Student: The target is a VOC domain-containing protein from Actinomycetota.

Target sequence: MGNPIVHFELMVTDPAKAKGFYTKVFDWTIEESSMPGYSMITTGTPPAGGMMAKPEMAPMSALNTYFGVDDVDATLAKAVAAGATTIAPKMEIPGMGYWAMFTDPDGIPIGIFQGQ

Starting minibinder: MEEDVEELREDLEEAESIGEIAEAVYDFAERMYEYGPYSAGALAYLLEENDPDAEAVARYAEQIVEAVFERNDLDEDKDEVLEALREAFERQAR

In silico complex, binder last:
Amino acid sequence: MGNPIVHFELMVTDPAKAKGFYTKVFDWTIEESSMPGYSMITTGTPPAGGMMAKPEMAPMSALNTYFGVDDVDATLAKAVAAGATTIAPKMEIPGMGYWAMFTDPDGIPIGIFQGQ
Amino acid sequence: MEEDVEELREDLEEAESIGEIAEAVYDFAERMYEYGPYSAGALAYLLEENDPDAEAVARYAEQIVEAVFERNDLDEDKDEVLEALREAFERQAR
Repeated sequence: MGNPIVHFELMVTDPAKAKGFYTKVFDWTIEESSMPGYSMITTGTPPAGGMMAKPEMAPMSALNTYFGVDDVDATLAKAVAAGATTIAPKMEIPGMGYWAMFTDPDGIPIGIFQGQ
Repeated sequence: MEEDVEELREDLEEAESIGEIAEAVYDFAERMYEYGPYSAGALAYLLEENDPDAEAVARYAEQIVEAVFERNDLDEDKDEVLEALREAFERQAR
């Protein structure tokens, strides 16, 4: 098949201001989740996303992406062999699947997700 | 470092819901691990249920704690923190 983007996350300096911007520009619904500081983005058609304040340590706002994969362990091994650095190990999301994250050789954070 | 671990233990002891436990673990990860904020999305999805599955949240929260300790090359207090985490979730299951 392929490795499409299956989820995205906007890390922004001011979530309320960004919500105002994106709901004006796109037909998105952005609602705060039960996890304080994290909002869920519904785009009308998959993929869905999230929004949160960027970490203070991050120098810039970002759009992070998660690519669908068949096997998180195999993909991590291939990424590391090709020059990536693992930054979040394989984590199980009970009932939903697994995710992990690495930085590519340019330092770009790349998420991967294996669905249940 | 040692202050952050003790703060987590205190927050876990005072928590009155699985959401508060998850938030305490998230706050600990955010302070101690530069990639800790990336754990927020999965927590949000797990907590979004009308009656969240405490076992699922606990399983995920334990993984966050383990990742923080490994990232910081900390080993000494990990088992005590994991035990406190399990006890906090058990109190909410009653």

All structures here are computed rather than measured, as is every verdict on whether binding rises, falls or holds.

How does the binder fare with A40V, A42M and E48Q?

Tutor: It scores far below the start, which remains the incumbent. M42 reaches target H7, but V40 trades target Y38 and M52 for M35, and Q48 loses the glutamate's hydrogen bond to the target's S34 backbone. Those losses may outweigh the gains.

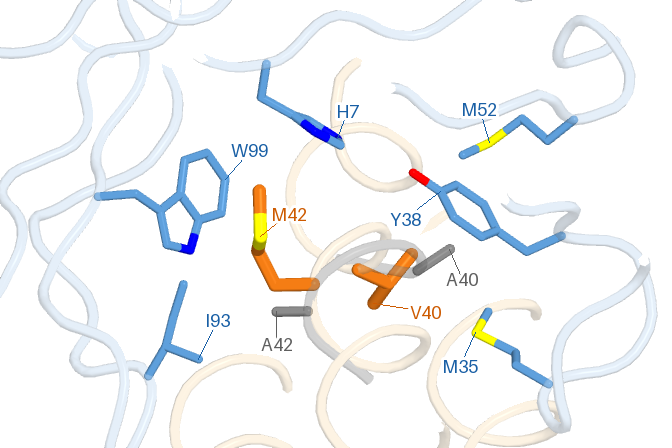
A42M and A40V near target H7, M35, Y38 and I93, with old side chains gray, new ones orange and target residues blue. These views use one predicted model apiece and draw its polar contacts as dashes; some don't hold up in repeat predictions, and the text doesn't count them.

Student: What about E23K, Y26L and G41D?

Tutor: Computed binding goes down. D41 hydrogen-bonds to target H7 and Y38, but brings a negative charge close to target E9, so repulsion is a plausible cost. Binder R59 also loses its salt bridge to target E92.

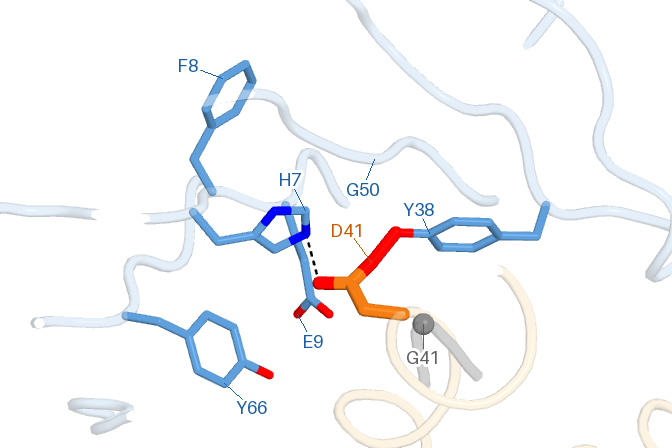
G41D near target H7, E9 and Y38.

Student: And Y35A alone?

Tutor: This candidate is superior by the score and becomes the incumbent. In helix 3, the tyrosine rests against target I87, whereas alanine meets target A88. Removing bulk may let the helix settle differently: binder Y45 shifts from target H7 and M40 to I93, and binder E23 gains target P36.

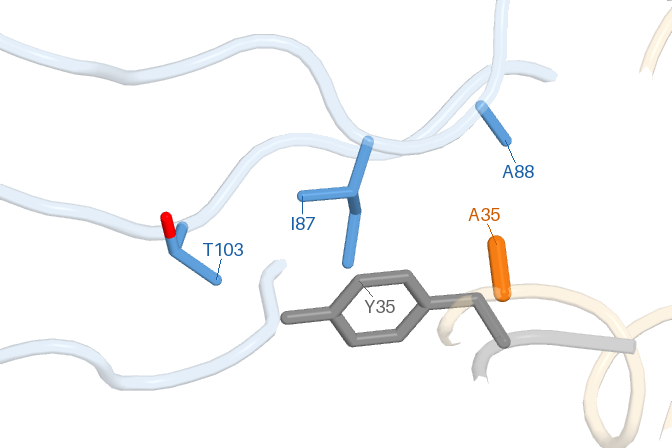
Y35A beside target I87 and A88.

Student: With A35 carried forward, what do Y33V, E34Y and R71E do?

Tutor: The modelled interaction gets weaker. In the binder's loop, V33 cannot replace the tyrosine's hydrogen bond to the target's I87 backbone. Y34 now leans on that isoleucine, apparently without compensating, while E71 makes no lasting contact.

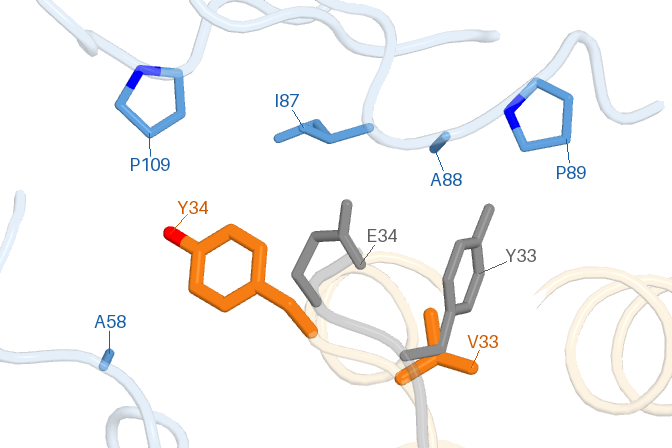
E34Y and Y33V near target I87, A88 and P89.

Student: What happens with A35P?

Tutor: It scores below the incumbent. Proline touches target I87 as well as A88, but binder Y33 loses its hydrogen bond and moves to target P55, M57 and A58. The rigid ring may redirect the adjoining loop.

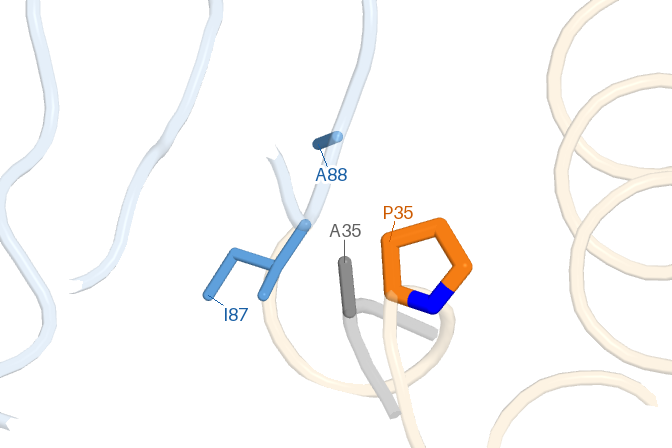
A35P beside target I87 and A88.

Student: How about E23Y, A42Y and Y45M?

Tutor: The modelled interface deteriorates sharply. Y42 extends beyond target I93 to Y66, W99 and F113, and M45 exchanges target I93 for H7. Meanwhile, binder L46, Y60 and Q63 lose contacts with target P94, E92 and M91, respectively. The large ring at 42 may wedge that patch apart, though its effect is not isolated.

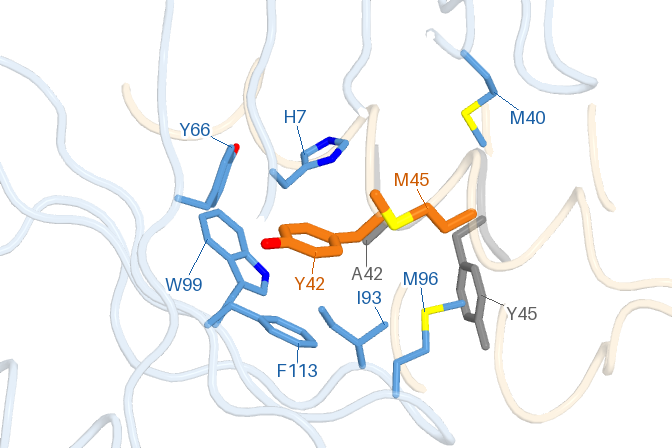
Y45M and A42Y among target H7, Y66, I93 and W99.

Student: What comes of Y33G, E34F and A35Y?

Tutor: Computed binding drops steeply. Glycine gives up the hydrogen bond to target I87, position 35 leaves target A88, and both new rings only graze the target. The added aromatic surface seems to find nowhere to bury itself.

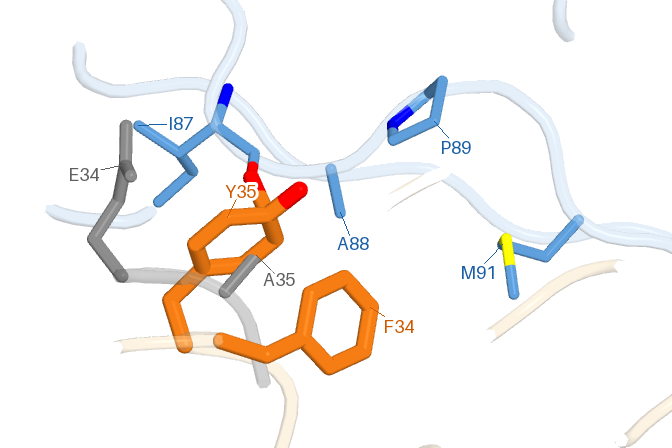
A35Y and E34F near target I87, A88 and M91.

Student: And Y33F, L46W and A67W?

Tutor: That candidate is far inferior by the score. It has no reliable predicted placement, so contacts cannot explain the result. In the incumbent, L46 meets target I93 and P94, and A67 meets target P89, where tryptophans might not fit. Phenylalanine also lacks the hydroxyl of binder Y33.

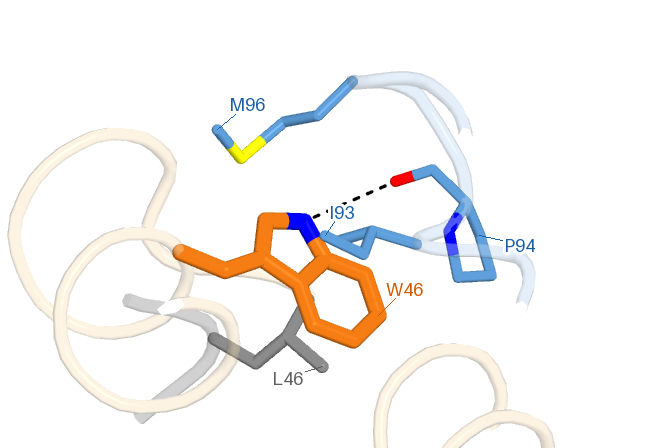
L46W with target I93, P94 and M96.

Student: What do Y26T, P37L and L47A give?

Tutor: A much weaker modelled interaction. Shortening binder residues 26 and 47 removes much of their contact with target M35, and L37 loses the proline's contact with target P55. Uncovering these nonpolar side chains probably contributes.

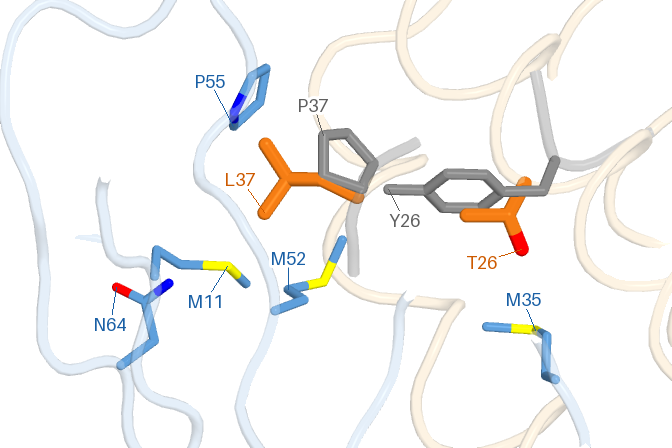
P37L and Y26T near target M35 and P55.

Student: Suppose the edits are E34I, L43Y and Q63K?

Tutor: The candidate falls far below the incumbent's score. I34 gains target I87, and Y43 keeps target M35. In helix 4, however, Q63 lies against target M91 and E92 and hydrogen-bonds to the latter's backbone, while lysine merely brushes M91. That lost anchor is a likely cost.

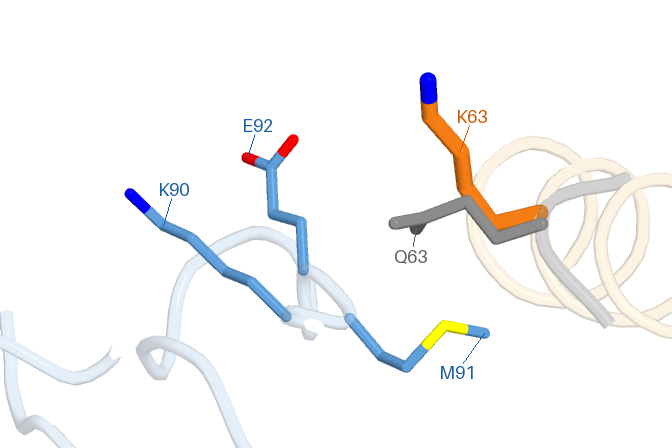
Q63K beside target M91 and E92.

Student: What about E34R, A35Y and L47I?

Tutor: Computed binding goes down a long way. R34 finds no stable partner, and Y35 returns to target I87, undoing the earlier favorable edit. I47 largely withdraws from target S34 and M35, suggesting that side-chain shape matters there as well as hydrophobicity.

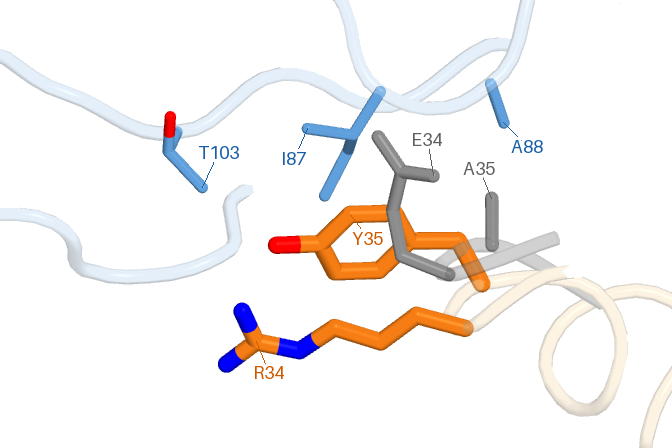
A35Y and E34R near target I87 and A88.

Student: What does Y60T do by itself?

Tutor: The modelled interface deteriorates greatly. This helix 4 tyrosine spans target M91, E92 and I93 and hydrogen-bonds to target W99. Threonine offers only a hydrogen bond to the target's E92 backbone. As the sole edit, it marks position 60 as important, probably because tyrosine combines a broad nonpolar face with a polar tip.

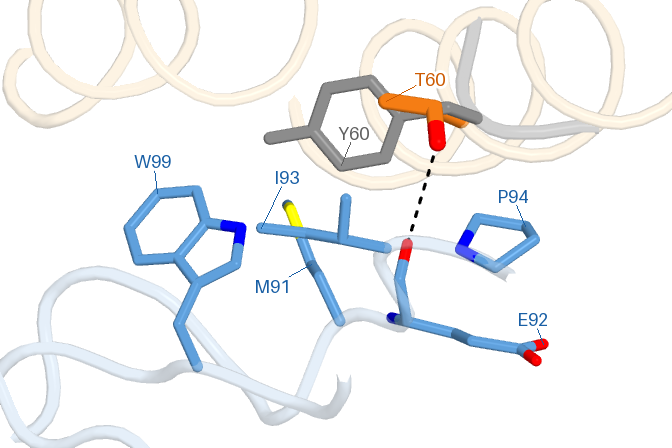
Y60T among target M91, E92, I93 and W99.

Student: And L47Q?

Tutor: It is inferior by the score. Glutamine stays against target S34 but loses M35. A polar amide is presumably a poorer partner than leucine for methionine's greasy side chain.

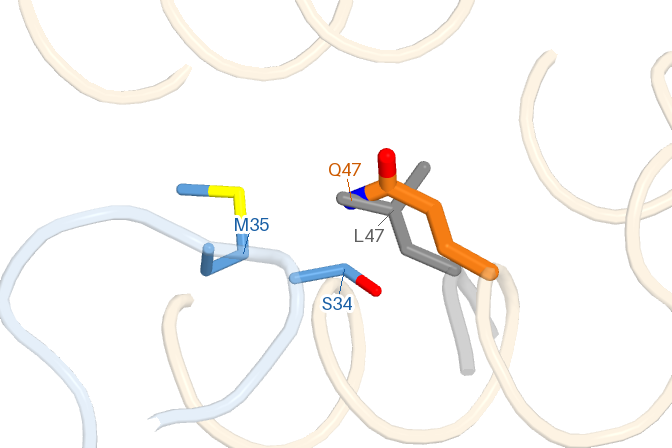
L47Q beside target S34 and M35.

Student: How do A35V, A44S and R59Q fare?

Tutor: The modelled interaction weakens. V35 adds contact with target I87, and S44 adds a hydrogen bond to target S33, but Q59 reduces the salt bridge with target E92 to a hydrogen bond. Either the lost charge or the bulk at 35 could offset the gains.

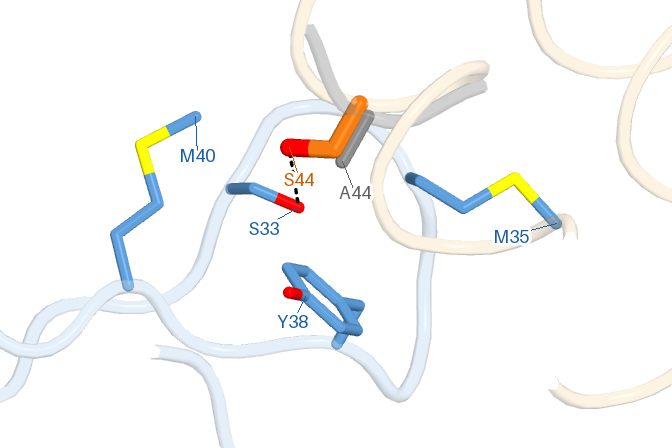
A44S near target S33 and Y38.

Student: What follows from A22L, E23N and A35Q?

Tutor: A large fall in computed binding. L22 still only skims target M35, N23 draws back from target P36, and Q35 moves from target A88 to I87. Binder R59 loses its salt bridge too, so the disturbance seems to spread beyond the edited sites.

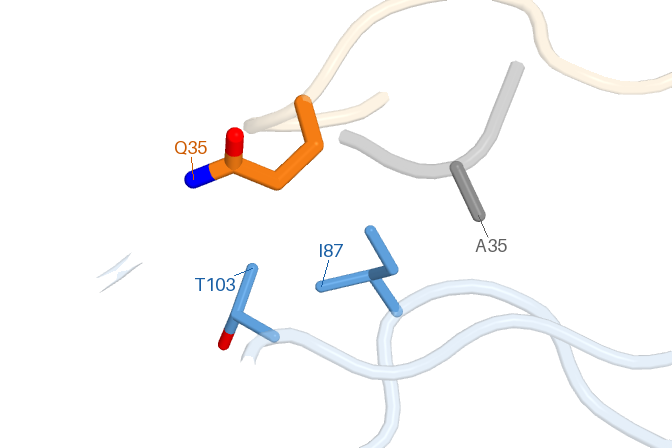
A35Q near target I87 and T103, with the old binder laid onto the new pose.

Student: And Y38T, S39M and A44L?

Tutor: This candidate scores far below the incumbent. Binder Y38 nestles among target M11, N64, W99 and M101, of which threonine retains only W99. M39 gains target A88, M91 and W99, and L44 gains target M35, but these apparently cannot make up for the missing ring.

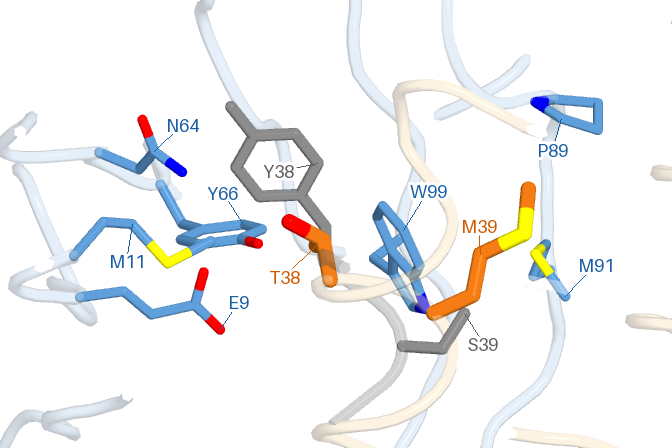
Y38T and S39M among target M11, N64, M91 and W99.

Student: What about A40S, L43I and Y45Q?

Tutor: The modelled interface deteriorates. I43 keeps target M35, but S40 slips away from target Y38, and Q45 swaps target I93 for M40. Making this face of helix 3 more polar may suit its largely nonpolar partners poorly.

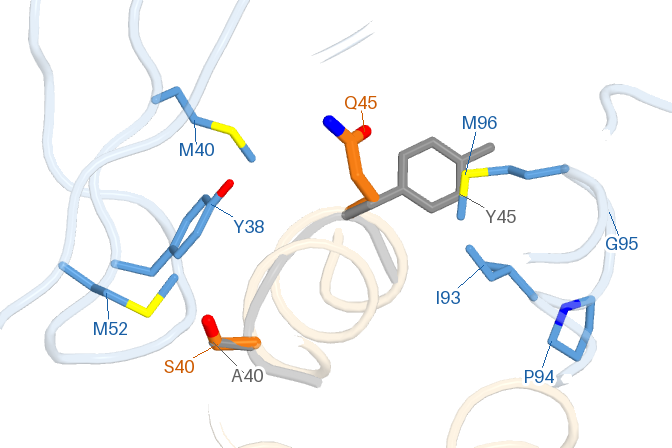
Y45Q and A40S near target Y38, M40, I93 and M96.

Student: How do M1P, A40R and A67V fare?

Tutor: Computed binding goes up, making this the incumbent. Where alanine meets only target Y38, R40 also lies along target M35, G37 and M52 and hydrogen-bonds to the target's P36 backbone. Arginine's long stem and donor-rich tip suit that double role. V67 adds target M91 to P89, while P1 has no lasting contact. The gain plausibly comes from 40, 67 or both.

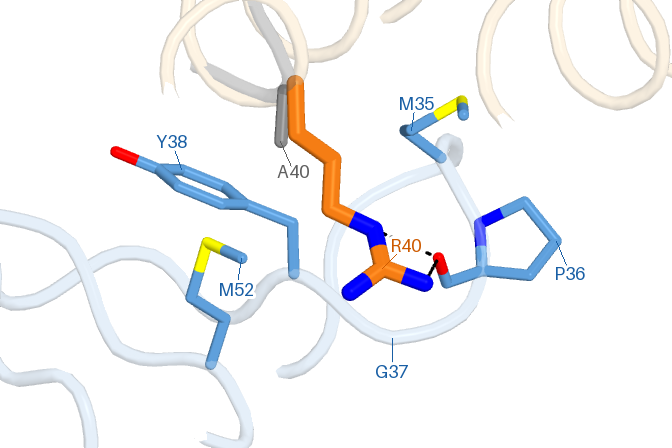
A40R among target M35, P36, G37 and Y38.

Student: On that background, what do Y26V, S39F and A42P do?

Tutor: The modelled interaction gets stronger, and these edits are kept. In helix 3, serine hardly reaches target W99, whereas F39 covers both it and target M91. P42 keeps target I93 and adds W99. Burying this hydrophobic patch may outweigh V26's retreat from target M35, though no edit can be credited separately.

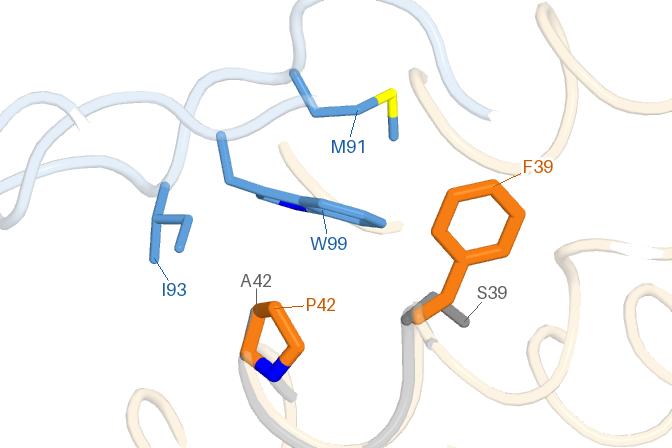
A42P and S39F against target M91, I93 and W99.

Student: Which design is best overall?

Tutor: This last incumbent, carrying M1P, Y26V, Y35A, S39F, A40R, A42P and A67V. It scores far above the start, and its interface is predicted with confidence.

Final sequence: PEEDVEELREDLEEAESIGEIAEAVVDFAERMYEAGPYFRGPLAYLLEENDPDAEAVARYAEQIVEVVFERNDLDEDKDEVLEALREAFERQAR

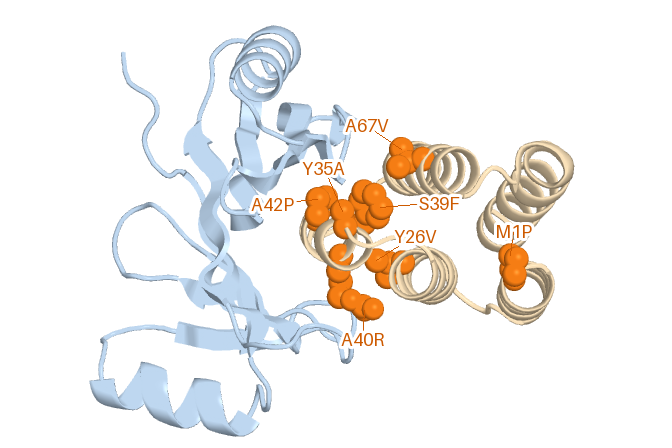
The final complex, with the target pale blue, the binder pale orange and side chains that differ from the start as orange spheres.

Student: What does this target want from a binder?

Tutor: The predictions favor nonpolar cover from helices 3 and 4, secured by well-placed polar bonds. Around target M91, I93 and W99, that means aromatic rings at binder 38, 39 and 60, compact residues at 42 and 67, and leucine at 46. Around target M35, Y38 and M40, they favor binder R40, L43, A44, Y45 and L47. Binder Y33, R40, E48 and Q63 hydrogen-bond to the target's backbone, and binder R59 pairs with target E92.

Single edits give the firmest evidence, supporting alanine at 35, leucine at 47 and tyrosine at 60. More tentatively, the predictions argue against an acid near target E9, very large rings at binder 42, 46 or 67, shrinking binder Y38, and giving up backbone hydrogen bonds for extra contact elsewhere.